The starting design is a 125-residue nanobody that sits with its CDR2 loop against two helices and the neighbouring strands of its target, a bacterial sensory transduction regulator from Cyanophyceae. Every structure and outcome here is a computational prediction, and none is a laboratory measurement. Numbering is sequential along each chain and follows no antibody scheme.

Target: MATVQNFDRSVIESYLTNRGLRFQRDDDGDFVVQFPYQEELGCEVILVFCAEGPQEDVYSVRLISNKRIPKEEWERVMSLCNDWNKEKRFPKAFLDIRITAEETLAIIVLEQHLHLKPGVHQDLFDDWTDIMVSGGFQFWMWVHKQHGL

Starting design: QVQLVESGGGVVQTGDSLMLSCTVSGHTSNVKVMGWFRQTPRKQREFVAAIMVSWNVAIYGNSVKGRFTVSRDNAKNMVYLRMNSLKPEDTAVYFCAVSEHLSTNVALEDIYRYWGQGTQVTVSS

In CDR2, W55 lies among target L21, F35, L47, V133 and F137, with hydrogen bonds to target Y15 and D130 and a backbone hydrogen bond to target S134. Binder M52, V57 and I59 rest on target F35, F137 and Q38, respectively. In CDR3, H101 meets target G20, T104 meets target F35, and L102 lies across target R19 and L21, pairing its backbone with that of R19. CDR1 adds K32 against the same arginine, while framework Y60 and K65 reach target E40 and E39. This design is the first parent sequence, and a variant replaces its parent only by improving on it.

The binder with V57->I and A58->F is predicted to underperform the parent sequence badly. In the parent, V57 touches target F137 and A58 grazes target E40. The variant cannot be placed reliably, so there are no new contacts to show which of the two larger side chains is responsible.

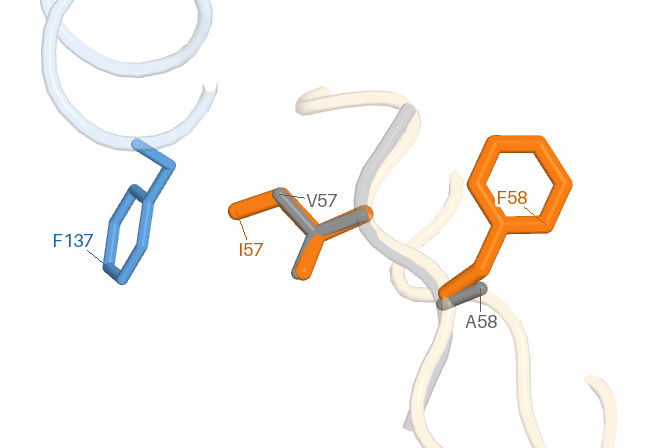
V57->I and A58->F near target F137, with old side chains in gray, new ones in orange and target residues in blue. Only one of the repeated predictions is pictured each time, with dashes for its possible hydrogen bonds; the text follows the consensus of the predictions, so the two can differ.

The W55->I, S103->L and T104->F variant looks, as modelled, like a far worse binder than the parent sequence. It has no dependable pose. Isoleucine has neither the broad ring nor the side-chain hydrogen-bond donor of W55, a plausible cause, although the CDR3 edits also add bulk where small residues lay beside target L21 and F35.

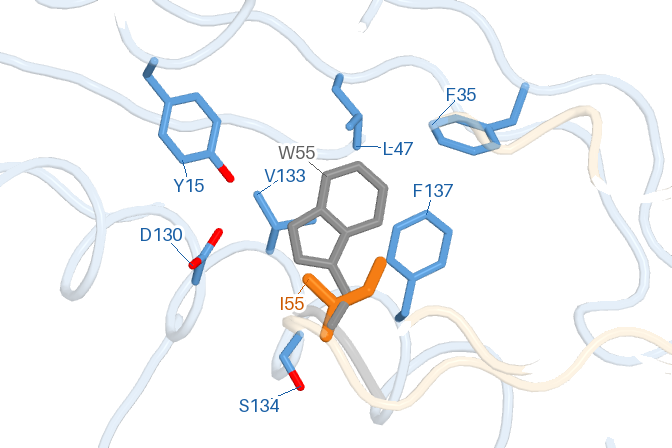
W55->I, overlaid on the parent's pose, among target Y15, F35, L47, D130, V133, S134 and F137.

I59->T with T104->V is predicted to reduce affinity sharply. The parent sets I59 against target Q38 and T104 against target F35, but the variant's position is uncertain. One edit shortens a hydrophobic side chain and the other swaps a hydroxyl for a methyl, and the old contacts do not explain so large a loss.

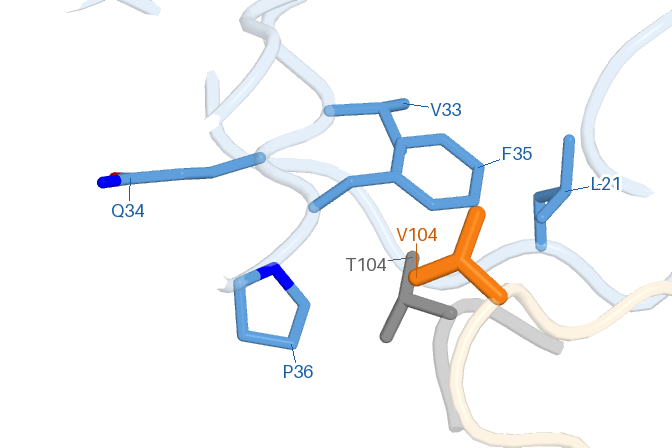
T104->V, overlaid on the parent's pose, beside target L21, V33, Q34, F35 and P36.

L102->F with S103->A is expected to make the binder much less potent. No convincing arrangement emerges. Since S103 only skims target L21 and F35, the likelier trouble is a rigid ring where leucine fitted against target R19 and L21, though the edits are not tested apart.

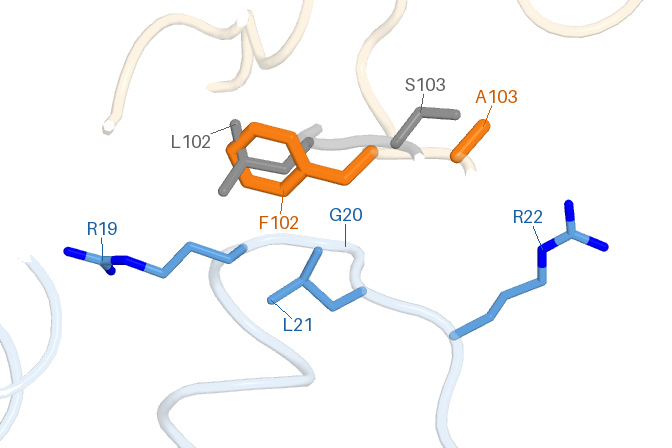
L102->F and S103->A beside target R19, G20, L21 and R22.

With V57->L and A107->S, the predicted hold on the target is tighter. Valine reached only target F137, whereas leucine extends to target F35 and M141 too, covering more of this hydrophobic patch. Binder position 107 makes no consistent contact before or after, so leucine is the more plausible source of the gain. Both edits carry forward.

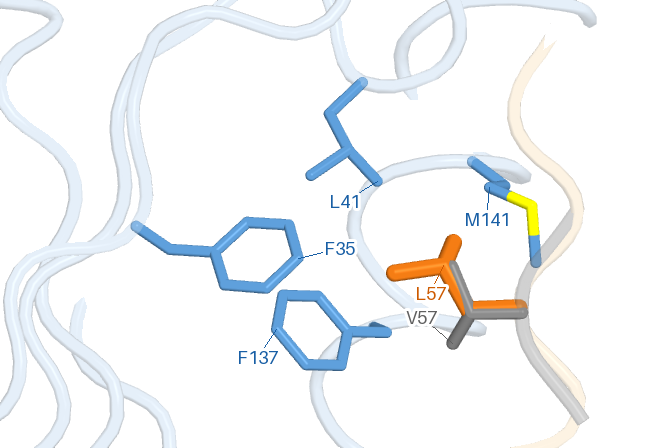
V57->L among target F35, L41, F137 and M141.

The binder with L102->F and S103->R is computed to fall far short of the new parent sequence. The parent's L102 packs against target R19 and L21, while the variant has no trustworthy pose. Phenylalanine has now fared poorly beside both a small neighbour and a long, charged one, which casts more suspicion on the ring, though both variants also give up S103.

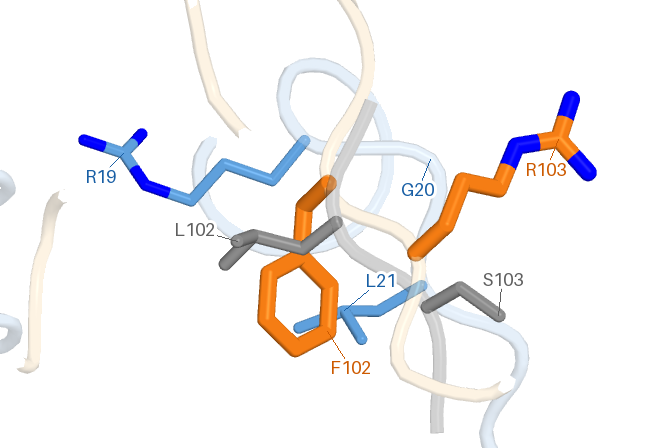
L102->F and S103->R, overlaid on the parent's pose, near target R19, G20 and L21.

The K32->L and A58->P variant looks like a better binder than the parent sequence in the prediction. K32 only brushed target R19 in this parent, but leucine packs against it without bringing two positive charges together. A58 scarcely reached target E40, whereas proline rests on target M141 and may also stiffen CDR2. Either could supply the gain, and both join the parent sequence.

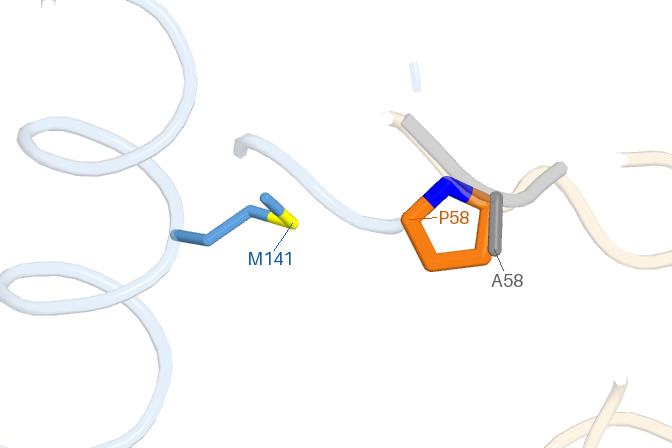
A58->P beside target M141.

W55->L with I59->L is predicted to weaken binding greatly. The parent's W55 spreads across target L21, F35, L47, V133 and F137 and hydrogen-bonds to target Y15, while I59 meets target Q38. The variant finds no reliable seat. As with isoleucine, an aliphatic side chain at binder position 55 probably fills the pocket too poorly, although I59->L may contribute.

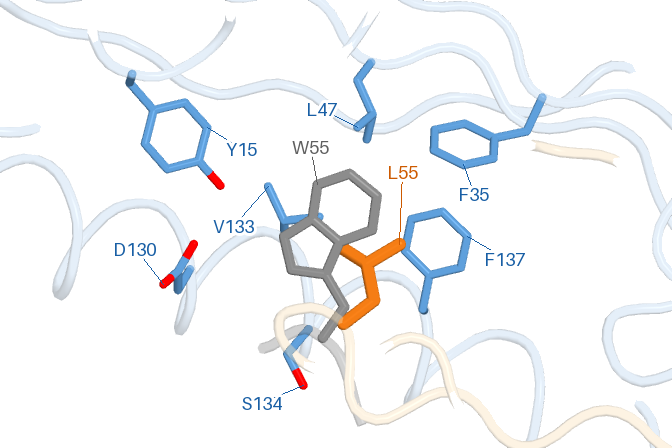
W55->L among target Y15, F35, L47, D130, V133, S134 and F137.

L32->I with I59->L is expected to leave the binder less potent than the parent sequence. Each edit simply moves a side-chain branch. L59 still meets target Q38, but I32 now only grazes target R19, and binder K65 loses a salt bridge to target E39. Shape seems to matter here even when size and hydrophobicity are conserved.

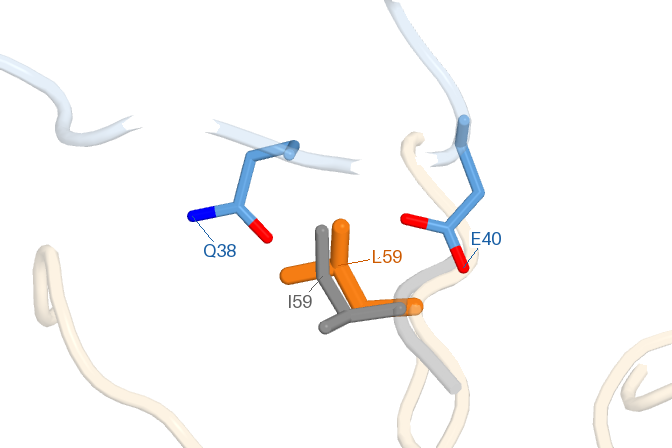
I59->L beside target Q38 and E40.

With L57->R and L102->Q, the computed hold is far looser. The parent's L57 lies on target F137 and M141, and its L102 on target R19 and L21. The variant cannot be positioned with confidence, perhaps because charged or polar groups must shed water to occupy surfaces that leucine covers cheaply.

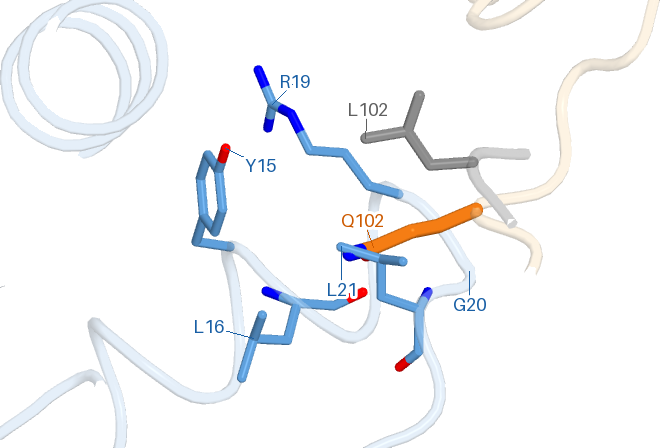
L102->Q, overlaid on the parent's pose, near target Y15, L16, R19, G20 and L21.

The binder with L32->G and L57->I is predicted to trail the parent sequence by a wide margin. Its pose shifts. Glycine loses the contact with target R19, and I57 meets target S134 where leucine met target F137 and M141. Binder S54 and P58 leave target D130 and M141, and binder N56 loses its backbone hydrogen bond to target Q138. Both variants with I57 have done badly, suggesting that isoleucine cannot stand in for leucine, though neither isolates it.

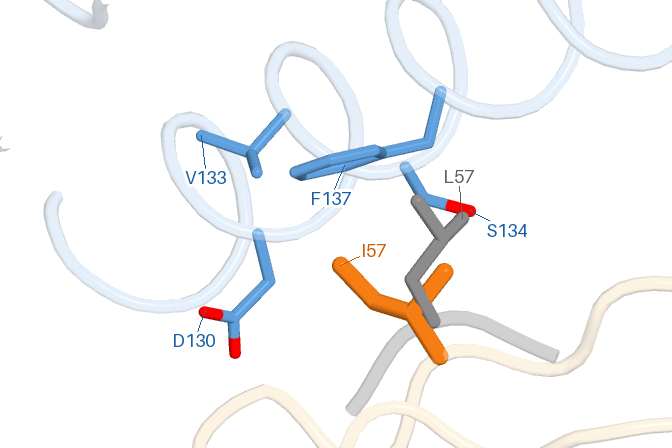
L57->I, with the parent overlaid on the variant's pose, near target D130, V133, S134 and F137.

The V31->I, M52->L and S54->P variant is modelled as a better binder than the parent sequence. The edited residues keep their roles: binder position 31 has no steady contact, 52 stays on target F35, and 54 stays on target D130. Binder L57, however, regains a contact with target F35 that the parent lacks. Proline may steady the loop, and leucine may pack more compactly than methionine, but their shares cannot be separated. All three edits carry forward.

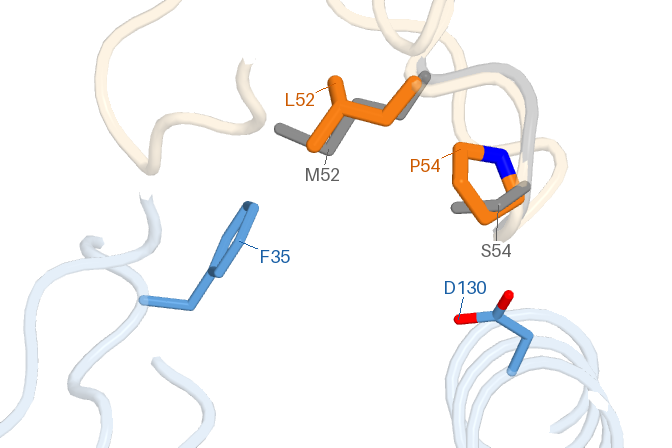
S54->P and M52->L beside target D130 and F35.

L57->G with L102->Y is predicted to cut affinity severely. There is no well-defined pose to inspect. Glycine removes the side chain that spanned target F35, F137 and M141, and tyrosine puts another ring where leucine lay on target R19 and L21. Either could account for the loss.

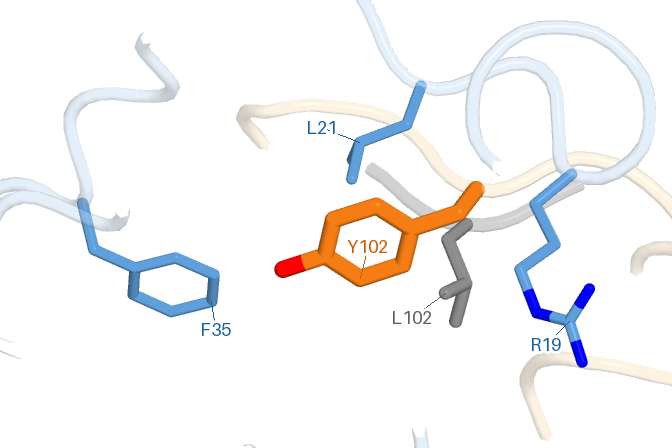
L102->Y, overlaid on the parent's pose, near target R19, L21 and F35.

L57->N with P58->A is expected to render the binder far less potent. Both original residues touch target M141, and the variant's placement is unresolved. Earlier parents sat well with A58, so suspicion falls mainly on asparagine, which is close to leucine in shape but brings a polar amide to a hydrophobic patch.

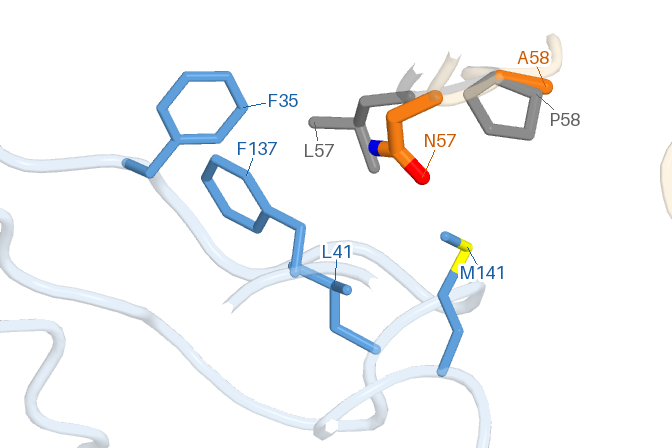
L57->N and P58->A, overlaid on the parent's pose, near target F35, L41, F137 and M141.

With W55->F and P58->F, the predicted hold is about the same, and the parent sequence stays. F55 gives up the hydrogen bond to target Y15 and the packing on target L21, L47 and S134. It keeps target F35, V133 and F137, adds target D130, and retains backbone hydrogen bonds to target S134 and Q138. F58 leaves target M141 and just skims target E40. Elsewhere, binder L57 loses target F35 while binder T104 gains target Q34. Set beside the isoleucine and leucine variants, this suggests that an aromatic ring at binder position 55 matters more than the indole's hydrogen bond.

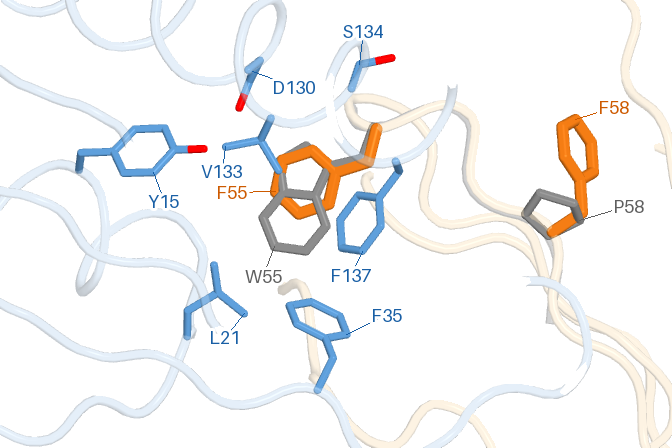
W55->F and P58->F with target Y15, L21, F35, D130, V133, S134 and F137.

The binder with L52->I, P54->V and T104->A is computed to underperform the parent sequence. V54 and A104 keep their predecessors' contacts with target D130 and F35, but I52 hardly reaches that phenylalanine, against which leucine packed. That is the visible loss, though removing the proline's restraint or the threonine's bulk could also count.

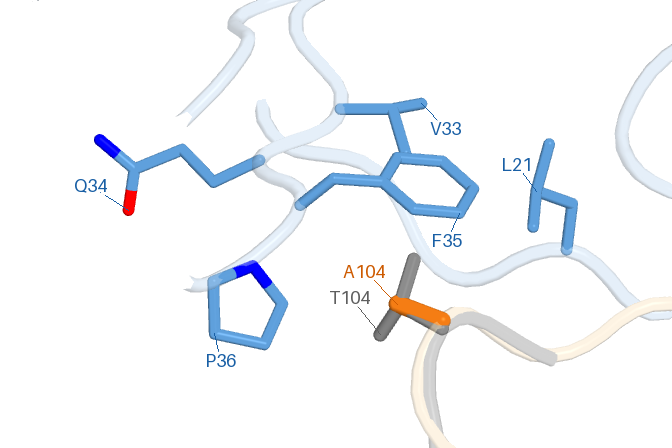
T104->A beside target L21, V33, Q34, F35 and P36.

The P54->I, I59->L and L102->V variant looks, in the prediction, like a much worse binder than the parent sequence. V102 keeps the backbone hydrogen bond to target R19 and the contact with target L21, but no longer packs on the arginine. I54 now touches that arginine as well as target D130, L59 stays on target Q38, and binder W55 loses target L47. Valine may be too short, and the isoleucine may unseat the tryptophan next to it.

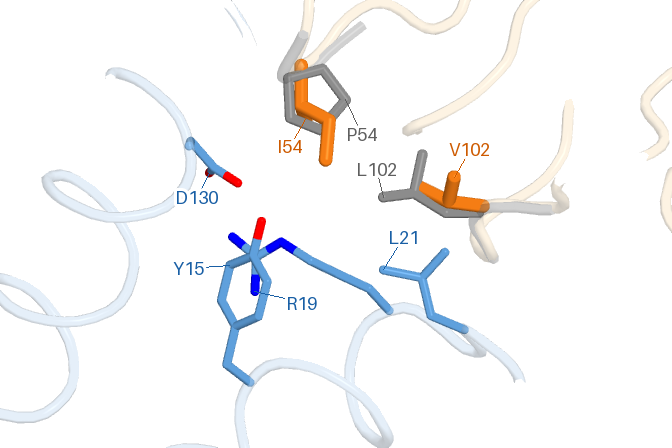
L102->V and P54->I near target Y15, R19, L21 and D130.

L32->K, H101->P and I111->N together are predicted to reduce affinity. K32 still meets target R19 but restores a like charge beside it. P101 touches only target G20, where histidine also reached target R19, and binder position 111 has no steady contact either way. In CDR2, P54 leaves target D130, and W55 and N56 lose their backbone hydrogen bonds to target Q138, which suggests that the disturbance spreads between loops.

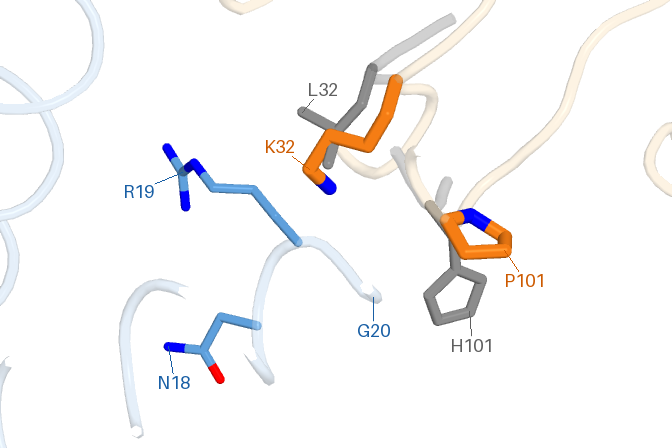
H101->P and L32->K beside target N18, R19 and G20.

The best design overall is the parent sequence carrying V31->I, K32->L, M52->L, S54->P, V57->L, A58->P and A107->S. It is predicted to bind far better than the starting design, and its interface is modelled with confidence.

Final design: QVQLVESGGGVVQTGDSLMLSCTVSGHTSNILVMGWFRQTPRKQREFVAAILVPWNLPIYGNSVKGRFTVSRDNAKNMVYLRMNSLKPEDTAVYFCAVSEHLSTNVSLEDIYRYWGQGTQVTVSS

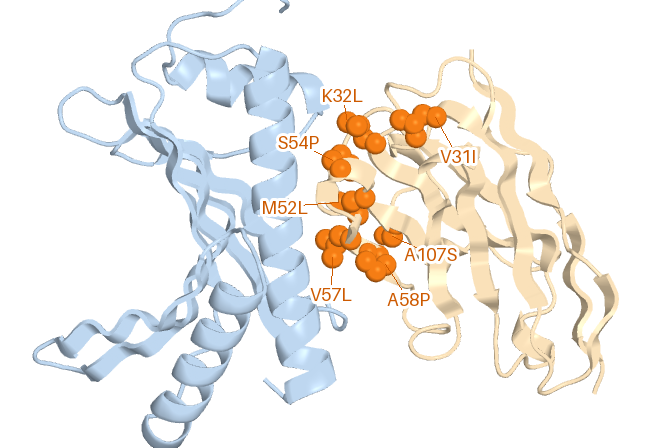
The final complex, with the target in pale blue, the binder in pale orange and side chains that differ from the start as orange spheres.

Against this target, the predictions favor a closely fitted, hydrophobic CDR2. Binder position 55 wants an aromatic ring among target F35, V133 and F137, with tryptophan retained and phenylalanine apparently tolerated. Leucine is favored at binder position 57, spanning target F35, F137 and M141, and at 52, against target F35. Prolines at binder positions 54 and 58 both accompany gains. Around target R19, the preferred binder residues are L32, H101 and especially L102, whose replacements all come with large losses. Binder I59 and T104 are also worth keeping, along with the backbone hydrogen bonds to target R19, S134 and Q138 and the framework contacts with target E39 and E40.

The predictions argue against aliphatic residues at binder position 55, against glycine or polar residues at 57, and against aromatic, polar or shorter side chains at 102. They also discourage treating leucine and isoleucine as interchangeable at binder positions 32, 52, 57 and 59. Because every variant combines edits, each of these preferences is an inference from the contacts and from the pattern across variants.